# Recognition of a peptidase M15A domain by a minibinder

The target is a peptidase M15A C-terminal domain-containing protein, and the chain shown may represent only one domain of it.

Target sequence: MLITPHFTLDEMTVSQLAAREGFDNAPPLEARANLQLLCGALEQVRALFDAPIIISSGYRSERVNRLIGGASDSQHVQGLAADFTVIEVSPRETVRRISKSAVPFDQLILEFDRWVHLSVTRGTPRRQVLTMRKGSGYLAGLQ

Starting binder, 68 residues: MERIYKSAKSYKEVMEKVVEFVRNNKVLYIVMDGPLKKGDENYFVFEVLTKDGKLFLIYITIEDFWAD

Modelled complex:
């Protein structure tokens, strides 16, 4: 089922942890609506780079989020965040170009130099750019 | 549906192999799943739909996620 032209509900909600533990990761109605907003932003990312996007994490139920050690207020739990990479574009370059673009985001994070975390909000966006590193945690800006 | 099996030393190499597949095929979408564990092996599964309607499952075992 397509949410937007290039993003499906399945890819935005996949959780192997939930599958192995015998519970689903189906978004409630509000999170499903938020995925529409999120995927709208991701379509703009796709257009910016003119390249496919690989989603590694989208919506997380509270249970999935807790089990992987995610923050209790994670935007993934609300269906407002995705972890992704852009084909043939480094995560660092992806963050750099998105940060200078009109793509809407609340948080934009280079995580472990391996993927990008992008979140959106229905409120006033922070447009916060961060770098997450193993050991040092979150750092301000693109480091 | 076609199944492809590959191995990689690191997450970087996993992504390099995916890029190679995309360069050689007209891809409509890709879904990534992983890391997954089967026995002592860690792996990723990529579900790829090409524009000509072919579905591929690409299994890539990985030695060390944090290498490189």
């Amino acid at each position: 089922m397509l949410i937007t032209p290039h993003f499906t509900l399945d890819e935005m909600t996949v959780s192997q942890l939930a599958a192995r533990e015998g519970f689903d990761n189906a978004p409630p109605l509000e999170a499903r609506a938020n995925l529409q907003l999120l995927c709208g932003a991701l379509e703009q990312v796709r257009a910016l780079f003119d390249a496919p996007i690989i989603i590694s994490s989208g919506y997380r139920s509270e249970r999935v989020n807790r089990l992987i050690g995610g923050a209790s207020d994670s935007q993934h739990v609300q269906g407002l965040a995705a972890d992704f990479t852009v084909i043939e574009v480094s995560p660092r370059e992806t963050v750099r170009r998105i940060s200078k673009s009109a793509v809407p985001f609340d948080q934009l994070i280079l995580e472990f130099d391996r993927w990008v975390h992008l979140s959106v909000t229905r409120g006033t966006p922070r447009r916060q750019v961060l770098t997450m590193r193993k050991g040092s945690g979150y750092l301000a800006g693109l480091q | 549906m076609e199944r492809i099996y590959k191995s990689a030393k690191s997450y970087k190499e996993v992504m390099e192999k995916v890029v190679e597949f995309v360069r050689n095929n007209k891809v409509l979408y890709i879904v990534m799943d992983g890391p997954l564990k089967k026995g002592d092996e860690n792996y990723f599964v990529f579900e790829v739909l090409t524009k000509d309607g072919k579905l591929f499952l690409i299994y890539i075992t990985i030695e060390d996620f944090w290498a490189d």

The site on the target spans a helical region with neighbouring loops, from Thr8 to Arg20, and a strand running from Ile53 to Ser56. It extends to Thr85, Ile87 and Glu88, and to Phe112, Arg114 and Lys134.

All structures here come from modelling, and all effects on binding are predicted from those models rather than measured. Each variant is compared with the parent sequence, the best design up to that point. Edited residues always belong to the binder.

## 1. Leu28 to Val, Leu36 to Met and Phe46 to Ala

With these three strand edits, predicted binding is greatly improved. Leu36 rests against target Gln16 alone, whereas the longer, flexible Met also reaches Leu17. Val28 newly grazes target Thr8, and Ala46 gives up a marginal contact with target Ile54.

Elsewhere, binder Tyr29 meets target Asp10, binder Glu47 meets target Val14, and binder Asp33 gains a hydrogen bond to the backbone of target Leu17, although some other packing is lost. A closer fit to the helical region may explain the gain, but no single edit can be credited. This variant becomes the parent sequence.

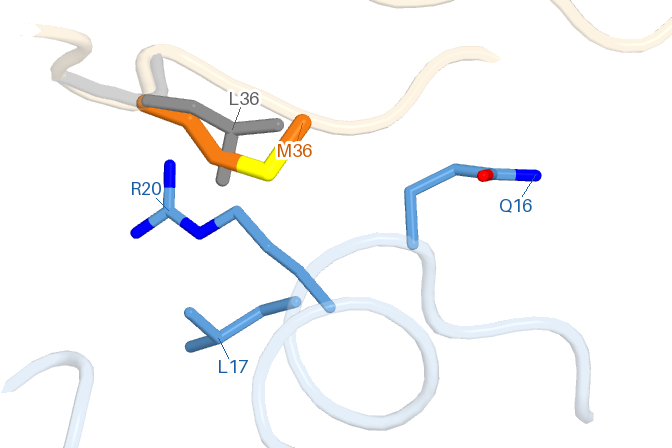
Leu36 to Met beside target Gln16, Leu17 and Arg20, with the old binder laid onto the new pose, the old side chain gray, the new one orange and target residues blue. Throughout, dashed lines are the polar contacts of just the one model drawn; the text follows the consensus of the predictions, so the two can differ.

## 2. Glu47 to Gln

This strand edit is predicted to be beneficial. Both side chains lie against target Val14 and hydrogen-bond to target Gln16, so the contacts do not explain the difference. A neutral amide may be easier than a carboxylate to shield from water at the interface. Gln47 is carried into the parent sequence.

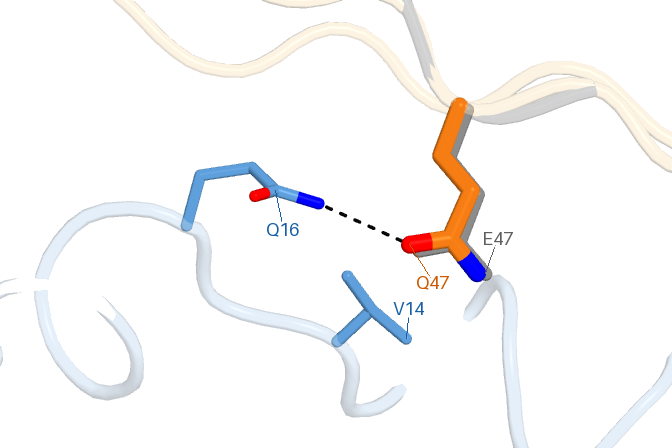
Glu47 to Gln beside target Val14 and Gln16.

## 3. Val28 to Leu, Met36 to Leu and Gln47 to Glu

Predicted binding is sharply reduced by these three reversions. Leu28 loses the light touch on target Thr8, and Glu47 only brushes target Val14 and Gln16, without the hydrogen bond. Leu36 still covers target Gln16 and Leu17, but binder Tyr29 leaves target Asp10 and binder Asp33 loses its bond to target Leu17. Ala46, the only earlier edit still present, appears unable to sustain the fit alone. The parent sequence stands.

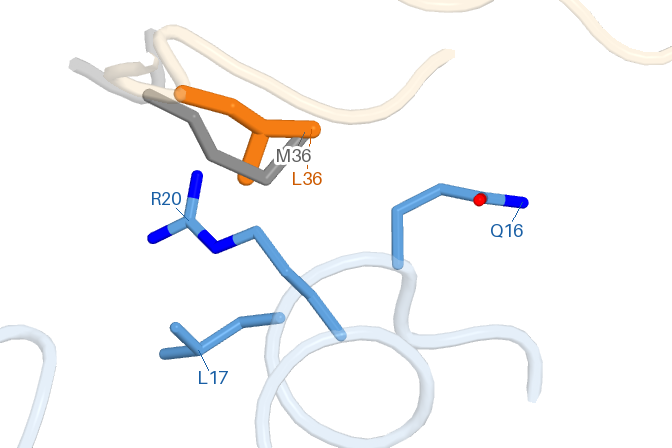
Met36 to Leu beside target Gln16, Leu17 and Arg20.

## 4. Val22 to Ile, Gln47 to Ile and Ala67 to Leu

The combination is predicted to be strongly deleterious. In the binder's helix, Ile22 adds target Ile54 to its contact with Ile87, while Leu67 in the terminal loop, like Ala, only skims target Arg114. Ile47 lies against target Val14 and Gln16 but cannot form the amide's hydrogen bond, and binder Asp33 and Met36 both lose target Leu17. The added hydrocarbon apparently fails to repay these losses, and the variant is set aside.

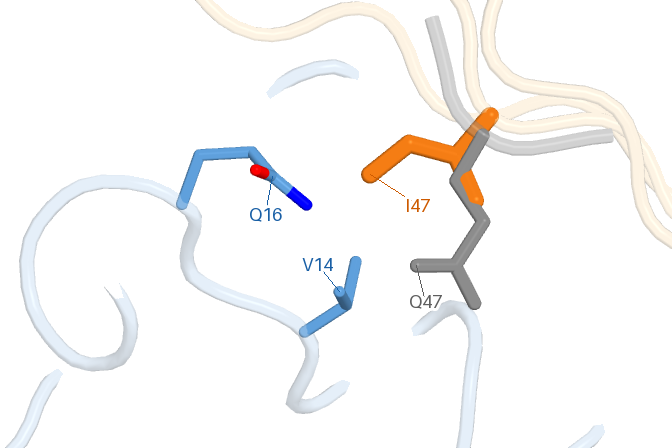
Gln47 to Ile beside target Val14 and Gln16.

## 5. Trp66 to Phe

Predicted binding is reduced by this edit in the terminal loop. Phe keeps the packing that Trp makes on target Phe112 and Lys134, and adds a backbone hydrogen bond to target Arg114. The contacts alone therefore do not account for the loss, though the broader indole may cover the target's ring and lysine chain more fully. Trp66 stays.

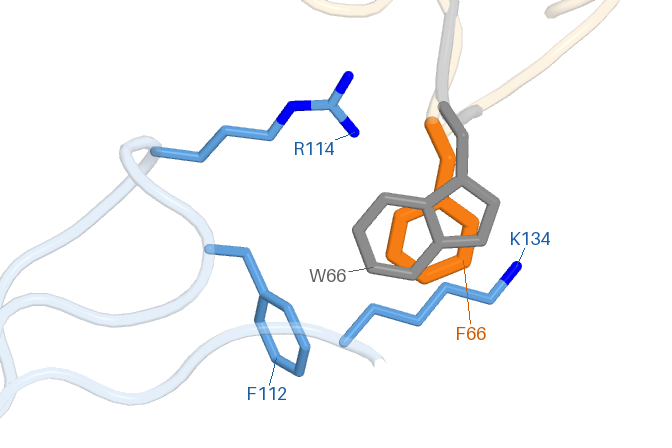
Trp66 to Phe among target Phe112, Arg114 and Lys134.

## 6. Asp68 to Thr

At the binder's last residue, this edit is predicted to be highly deleterious. Asp forms a salt bridge with target Arg114, whereas the short, neutral Thr finds no lasting partner. Loss of the charge pair probably frees the end of the chain, and the parent sequence keeps Asp68.

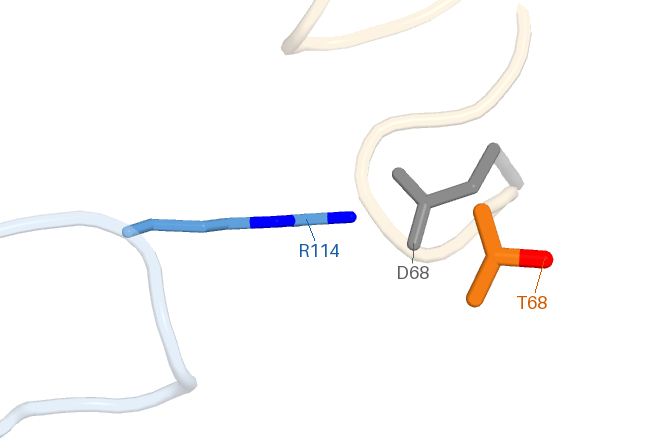
Asp68 to Thr beside target Arg114.

## 7. Trp66 to Leu

Here predicted binding is greatly reduced. Leu makes a backbone hydrogen bond to target Arg114 but loses the packing on Phe112 and Lys134. Farther away, binder Met36 leaves target Leu17 and binder Gln47 leaves target Val14. The order of Trp, then Phe, then Leu suggests that this patch rewards a large, flat aromatic surface. Trp66 is again retained.

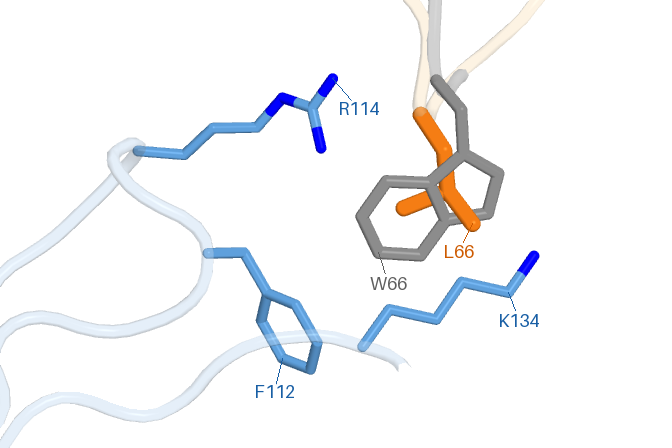
Trp66 to Leu among target Phe112, Arg114 and Lys134.

## 8. Met15 to Glu, Val28 to Thr and Phe65 to Ile

These edits are predicted to be severely deleterious, and the variant has no reliable binding pose. In the parent sequence, helical Met15 grazes target Ile54 and Thr85, and Val28 grazes target Thr8. Phe65 lies on target Arg114 and Trp115, with a backbone hydrogen bond to the arginine. A charge near nonpolar Ile54 could be costly, but the three effects cannot be separated. None is kept.

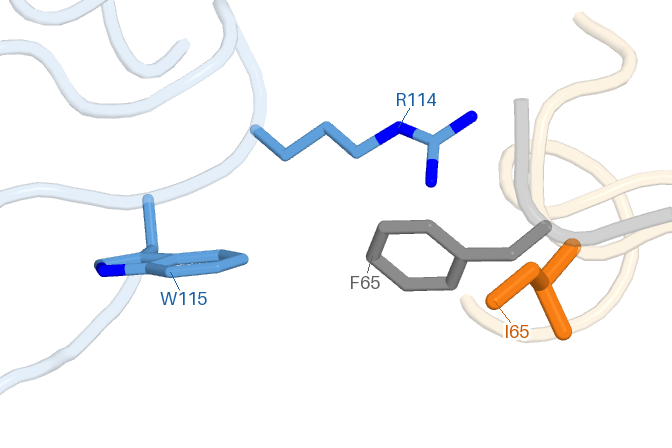
Phe65 to Ile beside target Arg114 and Trp115.

## 9. Tyr29 to Phe

Removing this one hydroxyl leaves predicted binding much reduced. From its strand, Tyr29 spans target Thr8, Asp10 and Glu11. Phe keeps only Glu11, and binder Gln47 also slips off target Val14. The hydroxyl probably suits this polar, acidic surface better than a bare ring edge does, although no specific hydrogen bond is evident. Tyr29 remains.

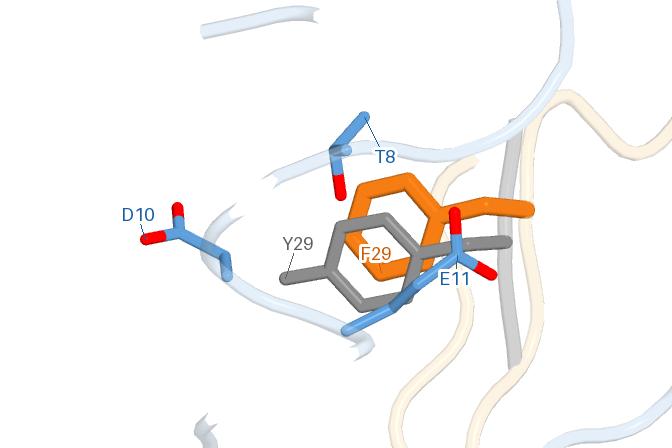
Tyr29 to Phe beside target Thr8, Asp10 and Glu11.

## 10. Val18 to Glu, Asp33 to Ser and Gln47 to Met

The prediction for this set is strongly deleterious, with no dependable pose. In the parent sequence, helical Val18 lightly touches target Ile54, Asp33 hydrogen-bonds to the backbone of target Gln16 and Leu17, and Gln47 bonds to target Gln16. Ser may be too short and Met too nonpolar to preserve this network, while Glu brings charge near a hydrophobic residue. Any of these could contribute, and the variant is dropped.

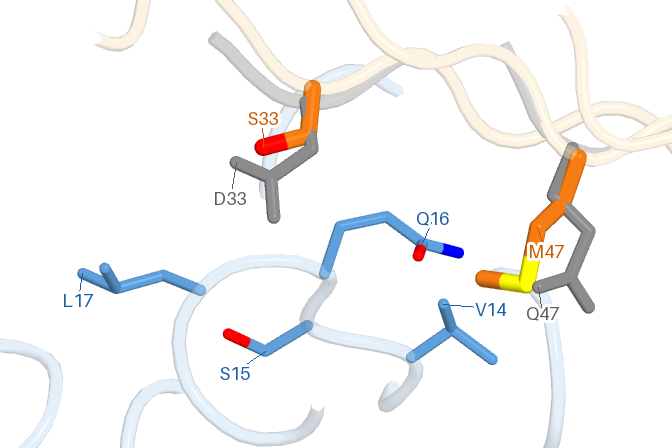
Asp33 to Ser and Gln47 to Met near target Val14, Ser15, Gln16 and Leu17, with the variant laid onto the earlier design's pose.

## 11. Tyr11 to Met, Lys37 to Arg and Asp68 to Glu

Predicted binding is heavily reduced, and the binder cannot be placed with confidence. In the parent sequence, helical Tyr11 leans on target Arg114, Asp68 pairs with the same arginine, and Lys37 makes a backbone hydrogen bond to target Arg20. Two of the edits conserve charge, so shape or the lost aromatic ring may be responsible, but the cause is unresolved. The parent sequence is kept.

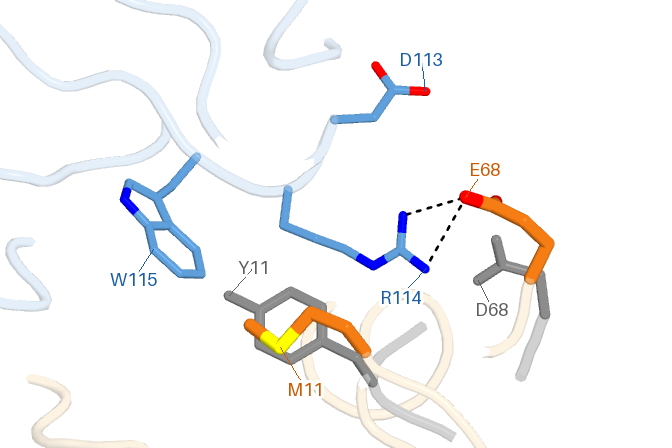
Tyr11 to Met and Asp68 to Glu near target Asp113, Arg114 and Trp115.

## 12. Met15 to Glu, Val31 to Ile and Met32 to Gln

This variant is predicted to be markedly deleterious and yields no trustworthy pose. In the parent sequence, Val31 fits among target Glu11, Val14 and Ile55. Met32 covers target Ile54 and Ser56 and pairs backbone to backbone with Ile55. Extra bulk at 31, or polar groups at 15 and 32 near target Ile54, might disturb this strand pairing. The edits are discarded.

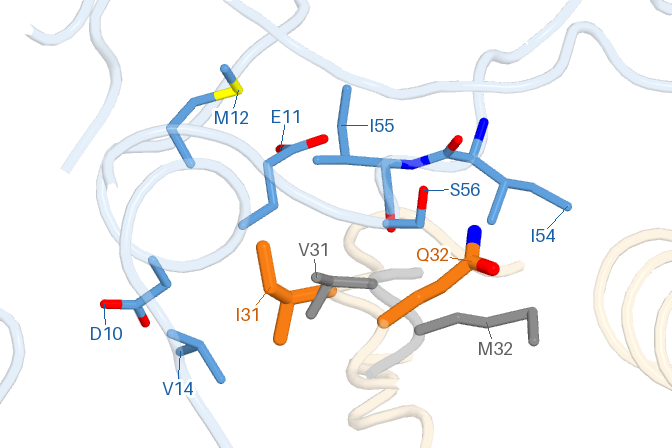
Val31 to Ile and Met32 to Gln near target Glu11, Val14, Ile54, Ile55 and Ser56, with the variant laid onto the earlier design's pose.

## 13. Ile30 to Val, Val45 to Tyr and Ala67 to Tyr

Together, these edits leave predicted binding greatly reduced. Val30 still touches target Ile54 but lacks the backbone hydrogen bond that Ile30 makes with Ile55. The tyrosines gain no new partners: Tyr45, on a strand, rests on target Gln16, and Tyr67 only skims target Arg114. Binder Asp33 and Met36 lose target Leu17, and binder Gln47 loses target Val14, suggesting a shift of the whole sheet. Nothing is carried forward.

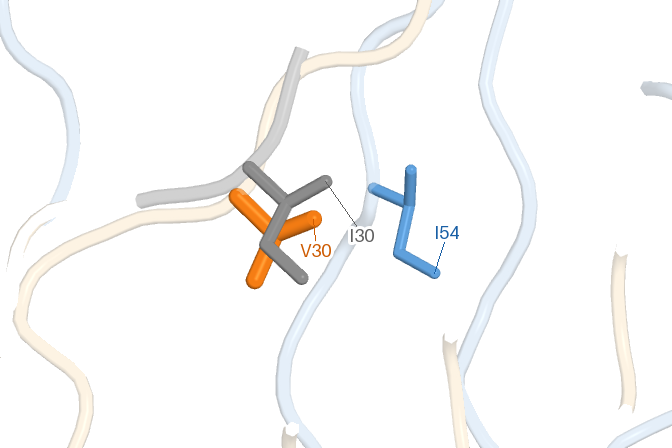
Ile30 to Val beside target Ile54.

## 14. Arg23 to Lys

This helix edit is predicted to be essentially neutral. Lys preserves the salt bridge to target Glu88 and also lays its chain against that residue. Either long cation appears adequate, and the parent sequence retains Arg23.

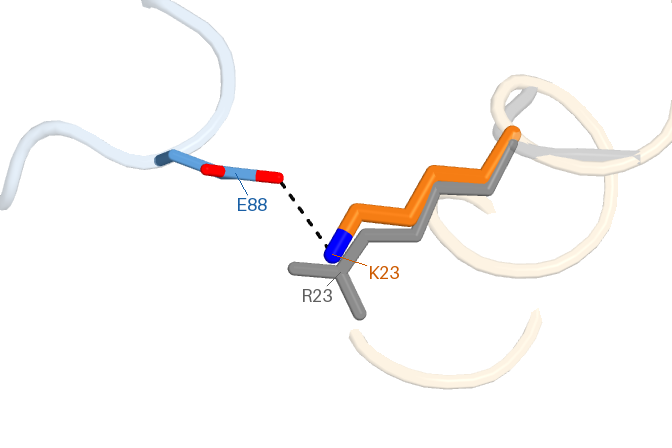
Arg23 to Lys beside target Glu88.

## 15. Tyr11 to Phe, Val45 to Leu and Asp68 to Gln

Predicted binding is reduced by a wide margin. Phe11 and Leu45 preserve the packing on target Arg114 and Gln16, respectively, but Gln68 trades the salt bridge for a glancing contact. Binder Val19 gains target Glu88, while binder Val22, Val31 and Asp33 lose their links to target Ile87, Ile55 and Leu17, in that order. The missing charge is a plausible contributor, given the result with Thr68. The variant is not adopted.

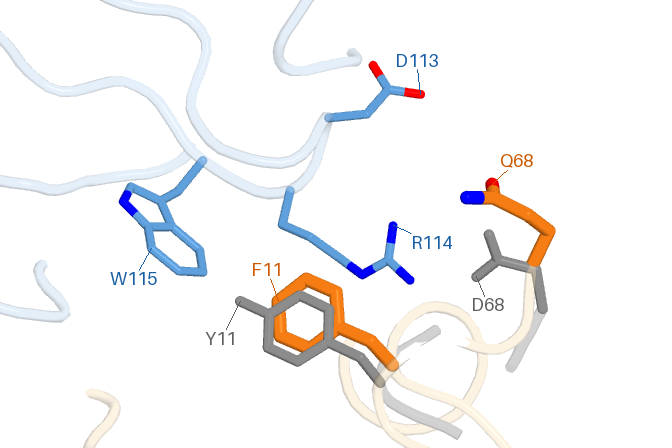
Tyr11 to Phe and Asp68 to Gln near target Asp113, Arg114 and Trp115.

## 16. Val31 to Ile, Met36 to Phe and Leu57 to Arg

These strand edits are predicted to be strongly deleterious, leaving no credible pose. In the parent sequence, Val31 contacts target Glu11, Val14 and Ile55, Met36 covers target Gln16 and Leu17, and Leu57 grazes Gln16. All three replacements are larger, so crowding is possible. Both variants containing Ile31 lack a pose, but neither isolates that edit. The parent sequence stands.

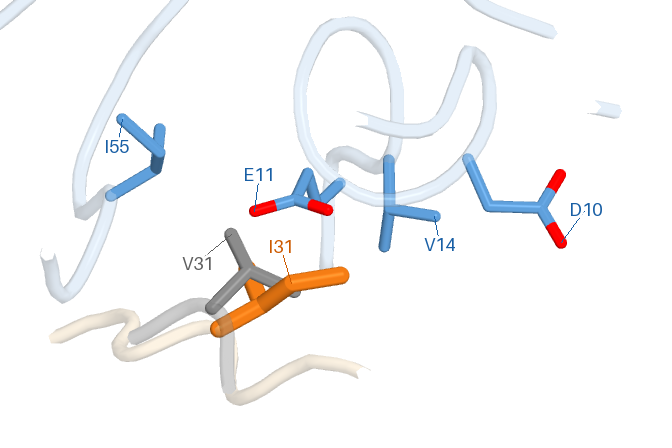
Val31 to Ile among target Asp10, Glu11, Val14 and Ile55.

## 17. Asp33 to Glu, Leu57 to Lys and Phe65 to Ile

With this set, predicted binding is improved. The longer Glu33 keeps the hydrogen bonds to the backbone of target Gln16 and Leu17 and also reaches Ser15. Lys57 turns a faint contact with target Gln16 into a hydrogen bond. Ile65 gives up packing on target Arg114 and Trp115 but retains the backbone bond to Arg114. Binder Met36 gains target Arg20, while binder Gln47 leaves target Val14.

The richer polar network around target Gln16 may outweigh the lost packing, though no edit is isolated. Ile65, also present in variant 8, is evidently tolerated in this context. All three edits are kept.

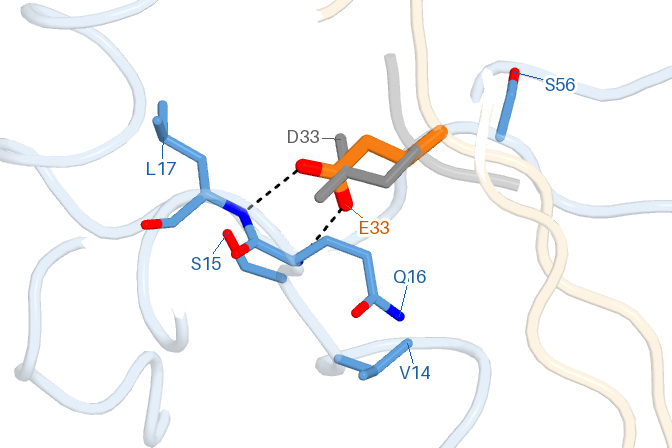
Asp33 to Glu near target Val14, Ser15, Gln16, Leu17 and Ser56.

## The resulting design

Variant 17 is the best overall, with a confidently modelled interface and predicted binding greatly improved over the start. It carries Val28, Glu33, Met36, Ala46, Gln47, Lys57 and Ile65.

Final sequence: MERIYKSAKSYKEVMEKVVEFVRNNKVVYIVMEGPMKKGDENYFVAQVLTKDGKLFKIYITIEDIWAD

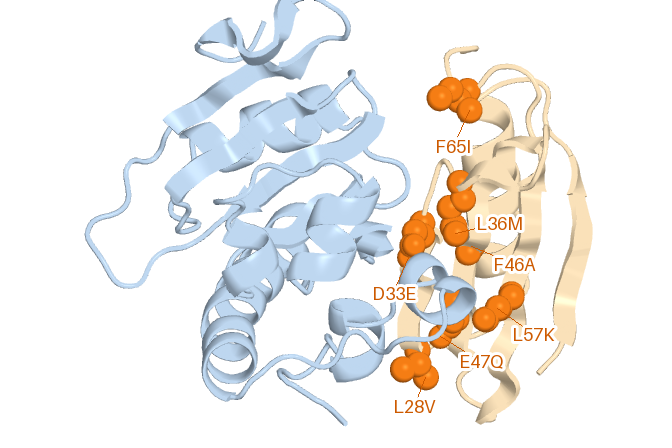
The whole final complex, with the target pale blue, the binder pale orange and the side chains that differ from the start as orange spheres.

## What this target wants from a binder

The predictions favor a binder strand, Ile30 to Met32, that pairs with the backbone of target Ile55, with Tyr29 laying its hydroxyl-bearing ring across target Thr8, Asp10 and Glu11. Around target Gln16 and Leu17, they favor an acid at binder position 33 and a neutral amide at 47. The best design adds a flexible Met at 36 and a hydrogen-bonding Lys at 57, although neither is tested alone.

In the binder's terminal loop, the favored residues are Trp66 against target Phe112 and Lys134, and Asp68 paired with target Arg114, on which binder Tyr11 also rests. From the binder's helix, nonpolar Val22 meets target Ile87, and either Arg or Lys at 23 serves target Glu88.

The clearest things to avoid in these models are a smaller side chain at 66, loss of the charge at 68 and loss of the hydroxyl at 29. Acids at binder positions 15 or 18, extra bulk at 31, 45 or 67, and nonpolar residues at 47 are also suspect, but that evidence comes only from combined edits.